# Design review of a nanobody against CutA

The starting design was a 126-residue nanobody (VHH) directed at the divalent-cation tolerance protein CutA from Pirellulaceae.

Target sequence: MDDRPQLVVCLTTVSDQQQAETLAQSLIDQHLAACVQIDAPIKSYYRWDGKICVDPEVRLVIKTAADQSDALMRGLQKLHPYTQPQIVMLPCSDADPGYVDWVRRSINGETRQ

Starting binder sequence: QVQLVESGGGLVQAGDSLRLSCAASGRTEDIKAVAWFRQAPGKEREFVAAIQLGLGVTYYADSVRGRFTISKDNAKNTVNLRMNSLKSEDTAIYYCAAIPSLRGQQIKRAEDYDYWGQGTQVTVSS

This is the structural model for those sequences.
Amino acid sequence: MDDRPQLVVCLTTVSDQQQAETLAQSLIDQHLAACVQIDAPIKSYYRWDGKICVDPEVRLVIKTAADQSDALMRGLQKLHPYTQPQIVMLPCSDADPGYVDWVRRSINGETRQ
Amino acid sequence: QVQLVESGGGLVQAGDSLRLSCAASGRTEDIKAVAWFRQAPGKEREFVAAIQLGLGVTYYADSVRGRFTISKDNAKNTVNLRMNSLKSEDTAIYYCAAIPSLRGQQIKRAEDYDYWGQGTQVTVSS
Repeated sequence: MDDRPQLVVCLTTVSDQQQAETLAQSLIDQHLAACVQIDAPIKSYYRWDGKICVDPEVRLVIKTAADQSDALMRGLQKLHPYTQPQIVMLPCSDADPGYVDWVRRSINGETRQ
Repeated sequence: QVQLVESGGGLVQAGDSLRLSCAASGRTEDIKAVAWFRQAPGKEREFVAAIQLGLGVTYYADSVRGRFTISKDNAKNTVNLRMNSLKSEDTAIYYCAAIPSLRGQQIKRAEDYDYWGQGTQVTVSS
């Protein structure tokens, strides 16, 4: 059985909607992602300098092909507004073959839907 | 350590234009956002405009929208505030501020800025 993942979902956060929209547009424009979904605002709890911090953030859910994941990582590191951003790749255990095909065409600059 | 120096303030007439500059020195490669705040006598310090340097996202207070433009001058390593159609209500001390490490700070909130300049006076006469 070939169980290689074909898609990845990448999670990252920024501090507001304007940053999220700008980042999402850049990822699509550079063909690093096929789809970028922007969630409703969230609260992030984390420890910093010995204290619990709570910040409002906006999460991006990024879809791309597994073999594009290294390019996406490098692109996010360059584009991301944070000094030390959360960038987490989640391999998909399965995906609809038609969706996978659409994703691969989208990141190759082909947009026939 | 980052030091910020504002310049370009002065006395102008209502309707005039003025350009403020914020020059940064020290470890400037760490700066992720720069903002302008202002404070009129007897009032609280208020947000004016900001730029997030990585993505180039700009932010404006409602009171200055369409009249003020914030931009980065890479050649001079300054952040500039072009102020058009000035009103007497714009009279204030204008402060440049910077965030050196961005992680979740709110760009419009003064308390989230670590470095501050000494300010430059802008006076708009009628």

Nothing was measured experimentally; all structures and binding effects were predicted by computation. Residues are numbered sequentially along each chain, not by an antibody scheme.

The binder sat mainly on two loops. In CDR2, Leu55 lay against target Gln19, Thr22, Leu23, Leu79 and Pro81, with Val57 alongside, while Tyr59 hydrogen-bonded to target Asp16 and Gln19. In CDR3, Leu102 rested on target Pro81 and Tyr82 and paired its backbone with Thr83, while Arg103 met target Trp48. Each design was made from the best one so far, called the template.

Design 1. Together, the Lys32Gly, Arg103Thr and Gln105Thr mutations severely compromised predicted affinity. In the template, Lys32 of CDR1 touched target Thr83, Arg103 lay on target Trp48, and Gln105 grazed target Ser15. The variant could not be placed reliably. Shortening two long contacting side chains may have been costly, but no single mutation could be blamed.

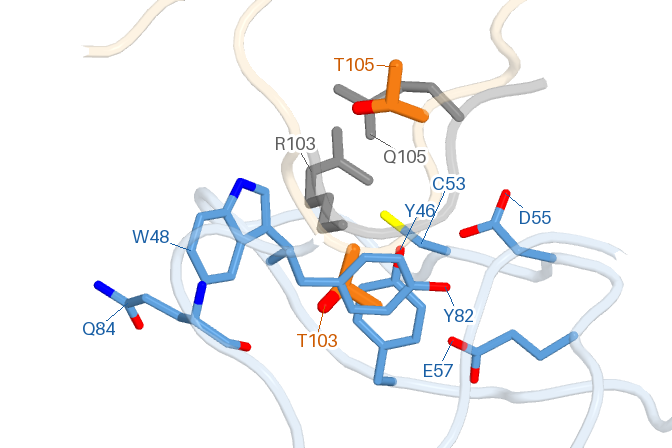
Arg103Thr and Gln105Thr near target Tyr46, Trp48 and Tyr82, with old side chains gray, new ones orange and target residues blue. In every panel, a dashed line is a polar contact in that particular model; the text follows the consensus of the predictions, so the two can differ.

Design 2. The Gln106Asn variant gained predicted affinity and became the template. Gln106 had only brushed target Ser15 and Pro56, and the shorter asparagine made no lasting contact, so the benefit was probably indirect. Hydrogen bonding to target Thr83 passed from binder Leu102 to Pro100 and Ser101, and binder Lys32 moved from target Thr83 to Pro81, suggesting that CDR3 had settled differently.

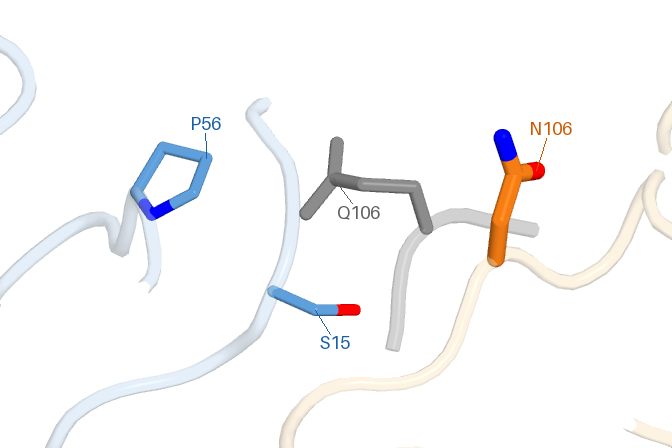
Gln106Asn with target Ser15 and Pro56.

Design 3. Computed ranking of Glu29Asp, Gln52Leu and Ser101Asp placed the combination above the template, and all three were carried forward. Position 29 had no persistent contact in either form. Leu52 lay against target Gln19, whereas the glutamine had met Pro81. Asp101 kept the serine's packing on target Thr83 and its hydrogen bond to that residue's backbone, and added contact with Tyr82. Either interface mutation could have helped, but neither was tested alone.

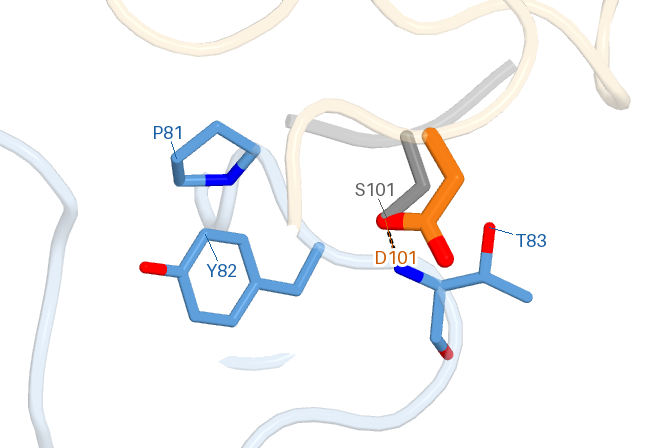
Ser101Asp with target Pro81, Tyr82 and Thr83.

Design 4. Lys32Arg, Tyr59Phe and Asp101Glu: predicted to give a far poorer binder than the template. No dependable pose emerged. Phenylalanine lacks the hydroxyl that suited Tyr59 to hydrogen bonding with target Asp16 and Gln19. The other mutations kept their charges but lengthened the side chains, possibly disturbing the bonds from Lys32 and Asp101 to the target backbone at His80 and Thr83, respectively.

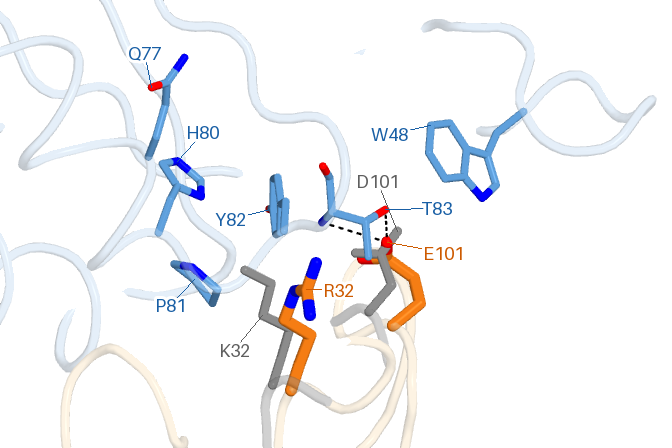
Asp101Glu and Lys32Arg near target His80, Pro81, Tyr82 and Thr83.

Design 5. Following Tyr59Gly, Pro100Gly and Leu102Arg, the nanobody was expected to bind much more weakly. Gly59 lost the hydrogen bonds to target Asp16 and Gln19, and Gly100 hardly reached target Thr83. The Arg102 backbone paired with Thr83 instead of Pro81, while binder Asp101 lost its bond to Thr83 and binder Thr58 its bond to target Gln18. Two new glycines may also have loosened the loops.

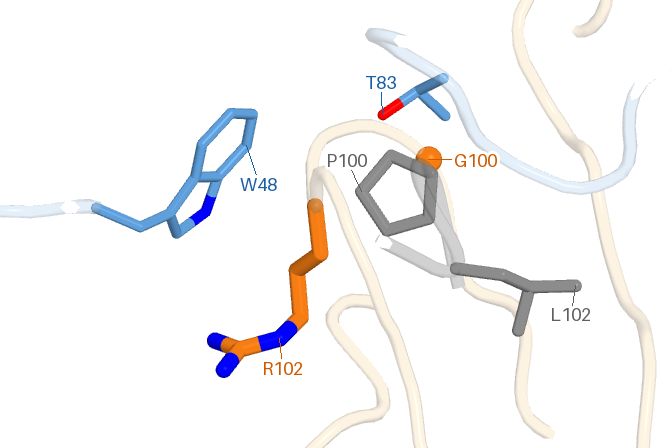
Leu102Arg and Pro100Gly near target Trp48 and Thr83, with the old binder laid onto the new pose.

Design 6. The Leu102Arg mutation alone sharply reduced predicted affinity. The template's leucine had packed against target Pro81 and shared a backbone hydrogen bond with it, whereas the variant found no convincing placement. A long, charged side chain presumably made a poor partner for the nonpolar proline ring.

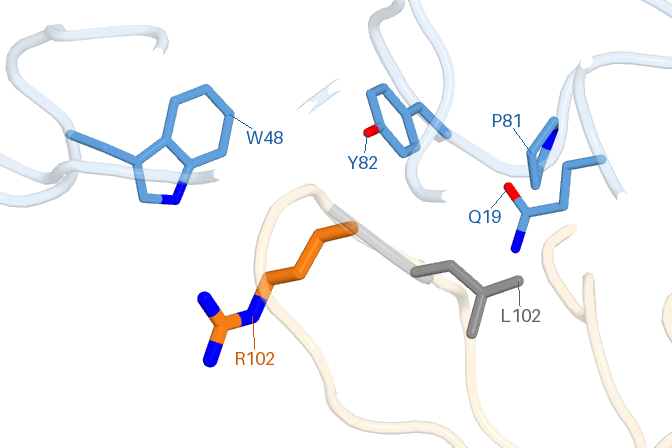
Leu102Arg near target Gln19, Pro81 and Tyr82, with the variant laid onto the template's pose.

Design 7. The Gly54Ala variant gained affinity in the prediction and became the template. Glycine had only skimmed target Lys78 and Leu79, while alanine packed against Leu79. Its methyl group probably filled a small hydrophobic gap and may have steadied CDR2. The gain came even though binder Leu55 lost contact with target Pro81.

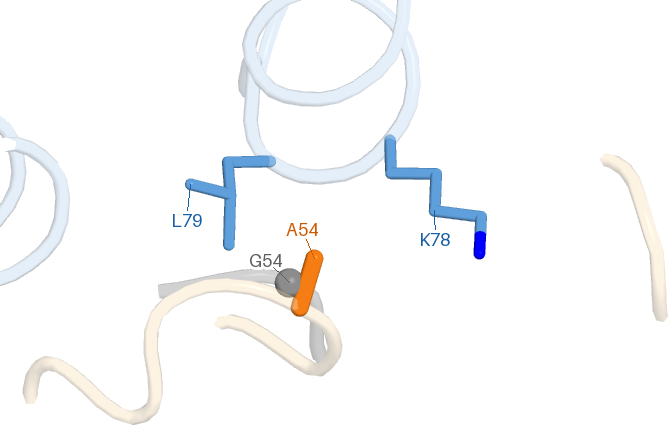
Gly54Ala with target Lys78 and Leu79.

Design 8. Modelling of Leu55Tyr against the target placed it far below the template. Leucine had nestled against target Thr22, Leu23 and Leu79, a largely nonpolar patch formed by two helices. The variant had no trustworthy pose, and a plausible reading is that the rigid ring fitted this patch less well than a branched aliphatic chain.

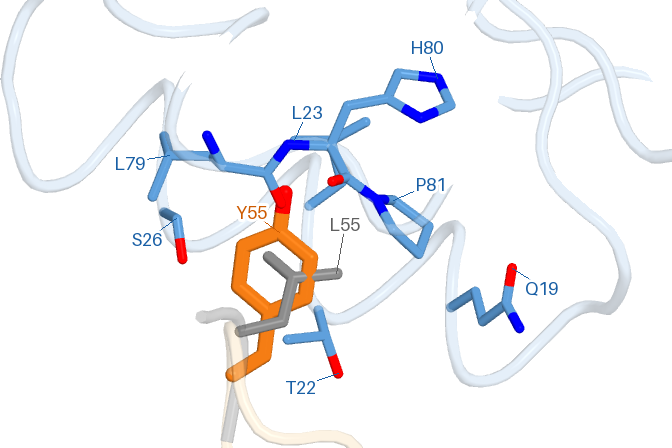
Leu55Tyr among target Thr22, Leu23 and Leu79.

Design 9. Leu55Trp: likely a much poorer binder than the template, according to the prediction. Tryptophan kept the contacts with target Thr22, Leu23 and Leu79, added Gln19 and Pro81, and hydrogen-bonded to the Leu79 backbone. These added contacts did not explain the loss. As with tyrosine, accommodating a large ring may have strained the fit.

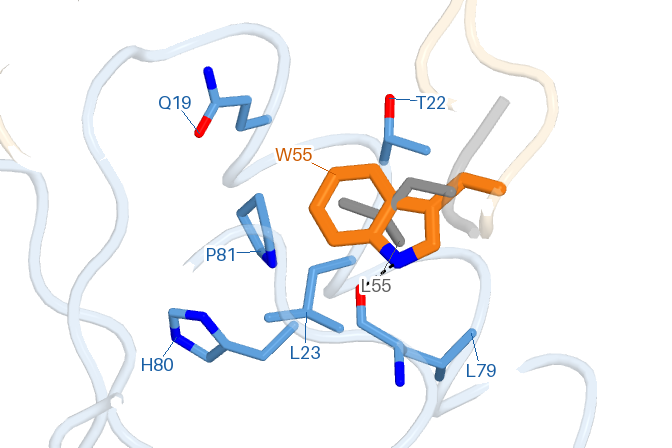
Leu55Trp among target Gln19, Thr22, Leu23, Leu79 and Pro81.

Design 10. Following Tyr59Gln, the nanobody was predicted to bind more weakly. Tyrosine had rested on target Asp16 and hydrogen-bonded to both Asp16 and Gln19. Glutamine bonded to target Gln18 instead, suggesting that a polar group could not substitute without the reach and packing of the tyrosine ring.

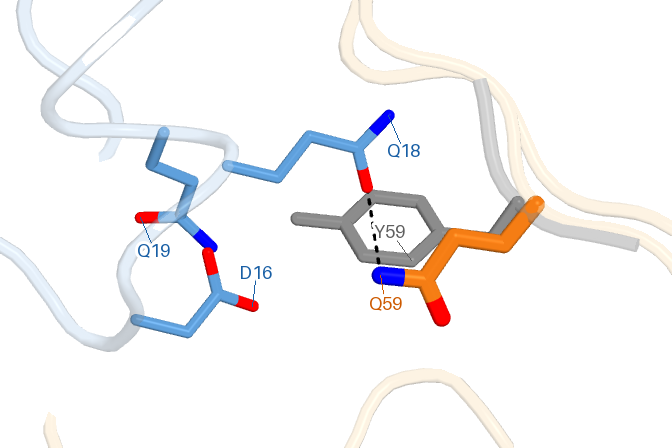
Tyr59Gln with target Asp16, Gln18 and Gln19.

Design 11. The Tyr59His mutation compromised modelled affinity. Histidine made only glancing contact with target Asp16 and Gln18, and the hydrogen bonds to Asp16 and Gln19 disappeared. Although aromatic and polar, it was probably too short to put a bonding atom where the tyrosine hydroxyl had been.

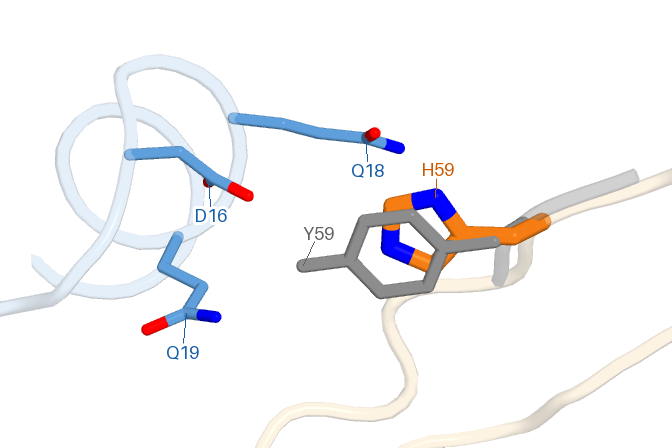
Tyr59His with target Asp16, Gln18 and Gln19.

Design 12. The variant carrying Tyr59Ile, Asp101Glu and Arg103Ile lost a great deal of predicted affinity. Its position on the target was uncertain. In this template, Arg103 lay against target Tyr46 and Tyr82 and bonded to the Gln84 backbone, a setting that suits a flat, cationic guanidinium group. Isoleucine offers no side-chain hydrogen bonds at either 59 or 103, and glutamate may have overreached target Thr83, but these effects could not be separated.

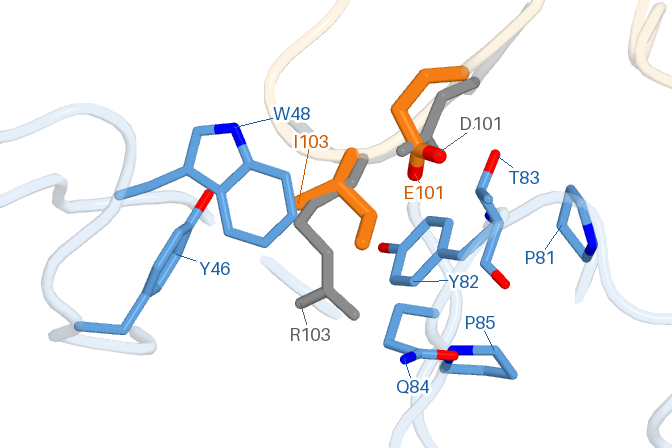
Arg103Ile and Asp101Glu near target Tyr46, Tyr82, Thr83 and Gln84, with the variant laid onto the template's pose.

Design 13. Computed ranking of Leu55His, Leu102Phe and Arg103Ser put the design far below the template. No clear binding mode was found. The mutations replaced the leucine facing target Leu23 and Leu79 with a polar ring, enlarged the residue on target Pro81, and removed the arginine's reach toward target Tyr46. Both loops may therefore have suffered at once.

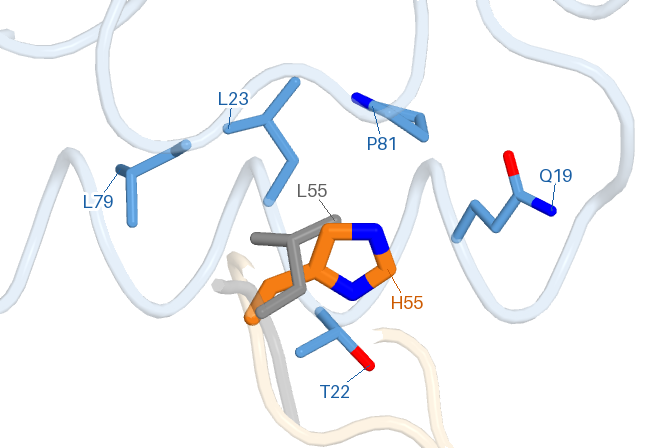
Leu55His near target Thr22, Leu23 and Leu79, with the variant laid onto the template's pose.

Design 14. Leu102Phe on its own: expected to be a poorer binder than the template. Phenylalanine still covered target Pro81 and Tyr82, but its backbone bonded to Thr83 rather than Ser15 and Pro81. Binder Asp101 lost its packing on Tyr82 and its bond to Thr83, and binder Lys32 returned to Thr83. The larger side chain seemed to push CDR3 back toward its starting arrangement.

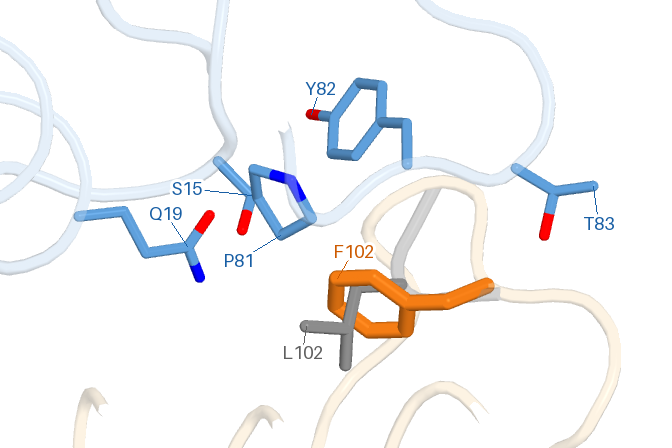
Leu102Phe with target Ser15, Pro81, Tyr82 and Thr83.

Design 15. Following Leu52Ser, Leu102Tyr and Arg103Tyr, predicted binding was much weaker. Ser52 gave up the packing on target Gln19, and Tyr103 met target Trp48 in place of Tyr46, Tyr82 and Gln84. Tyr102 made hydrogen bonds to target Ser15 and Gln19, but its backbone shifted to Thr83 and binder Asp101 lost the same contacts as in design 14. The new bonds apparently did not offset the combined losses.

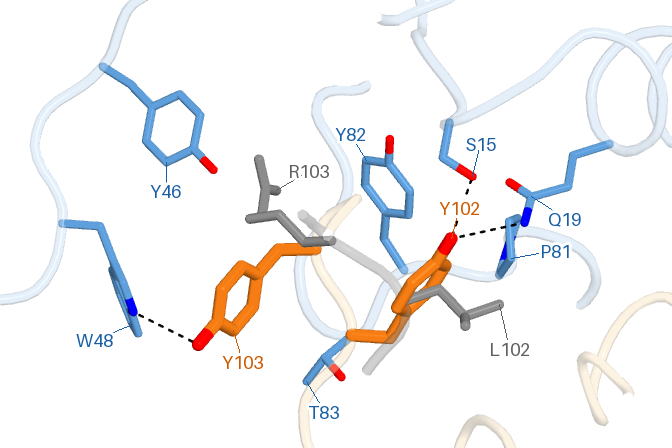
Leu102Tyr and Arg103Tyr with target Ser15, Gln19, Trp48, Tyr82 and Thr83.

Design 16. The Ala54Met, Val57Thr and Arg103Leu mutations greatly lowered computed affinity. With no reliable pose, the reasons remained conjecture. Methionine may have crowded target Leu79, threonine added polarity where valine had lain on target Gln18 and Thr22, and leucine lacked the arginine's capacity to bond to the target Gln84 backbone.

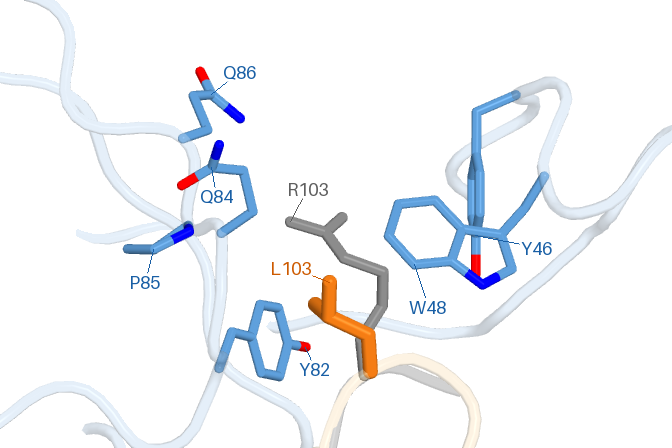
Arg103Leu near target Tyr46, Tyr82 and Gln84, with the variant laid onto the template's pose.

The best design overall was design 7, carrying Glu29Asp, Gln52Leu, Gly54Ala, Ser101Asp and Gln106Asn. It was predicted to bind far better than the starting design, and its interface was modelled with confidence.

Final binder sequence: QVQLVESGGGLVQAGDSLRLSCAASGRTDDIKAVAWFRQAPGKEREFVAAILLALGVTYYADSVRGRFTISKDNAKNTVNLRMNSLKSEDTAIYYCAAIPDLRGQNIKRAEDYDYWGQGTQVTVSS

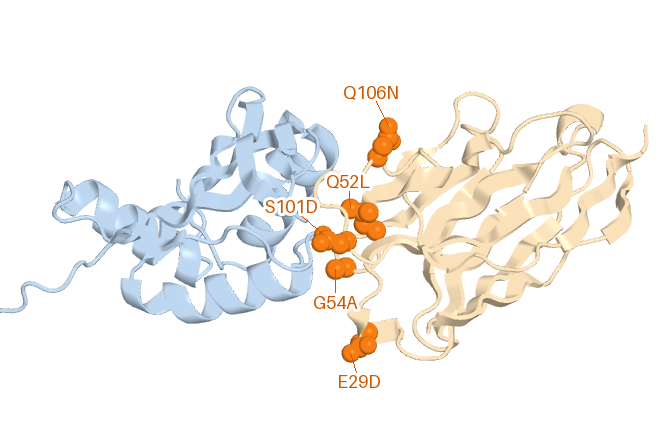
The whole final complex, with the target pale blue, the binder pale orange and the side chains that differ from the start as orange spheres.

On the target's helices, the predictions favored compact aliphatic side chains from CDR2: Ala54 on target Leu79, and Leu55 on target Thr22, Leu23 and Leu79. Binder Leu52 and Val57 extended this packing over target Gln18, Gln19 and Thr22, though neither was varied alone. Position 59 did best as tyrosine, long enough to hydrogen-bond to target Asp16 and Gln19.

Along target Pro81 to Gln84, the predictions favored a CDR3 that bonded to the exposed backbone. Binder Pro100 and Asp101 held target Thr83, Leu102 covered target Pro81 and Tyr82 with Lys32 also on Pro81, and Arg103 reached target Tyr46, Tyr82 and Gln84. Of these, only leucine at 102 was supported by single mutations, although every design that replaced Arg103 fared far worse. Asparagine was preferred to glutamine at 106 despite making no steady contact. The predictions argued against large rings at 55, shorter substitutes for Tyr59, and arginine or aromatic residues at 102, even where these added contacts.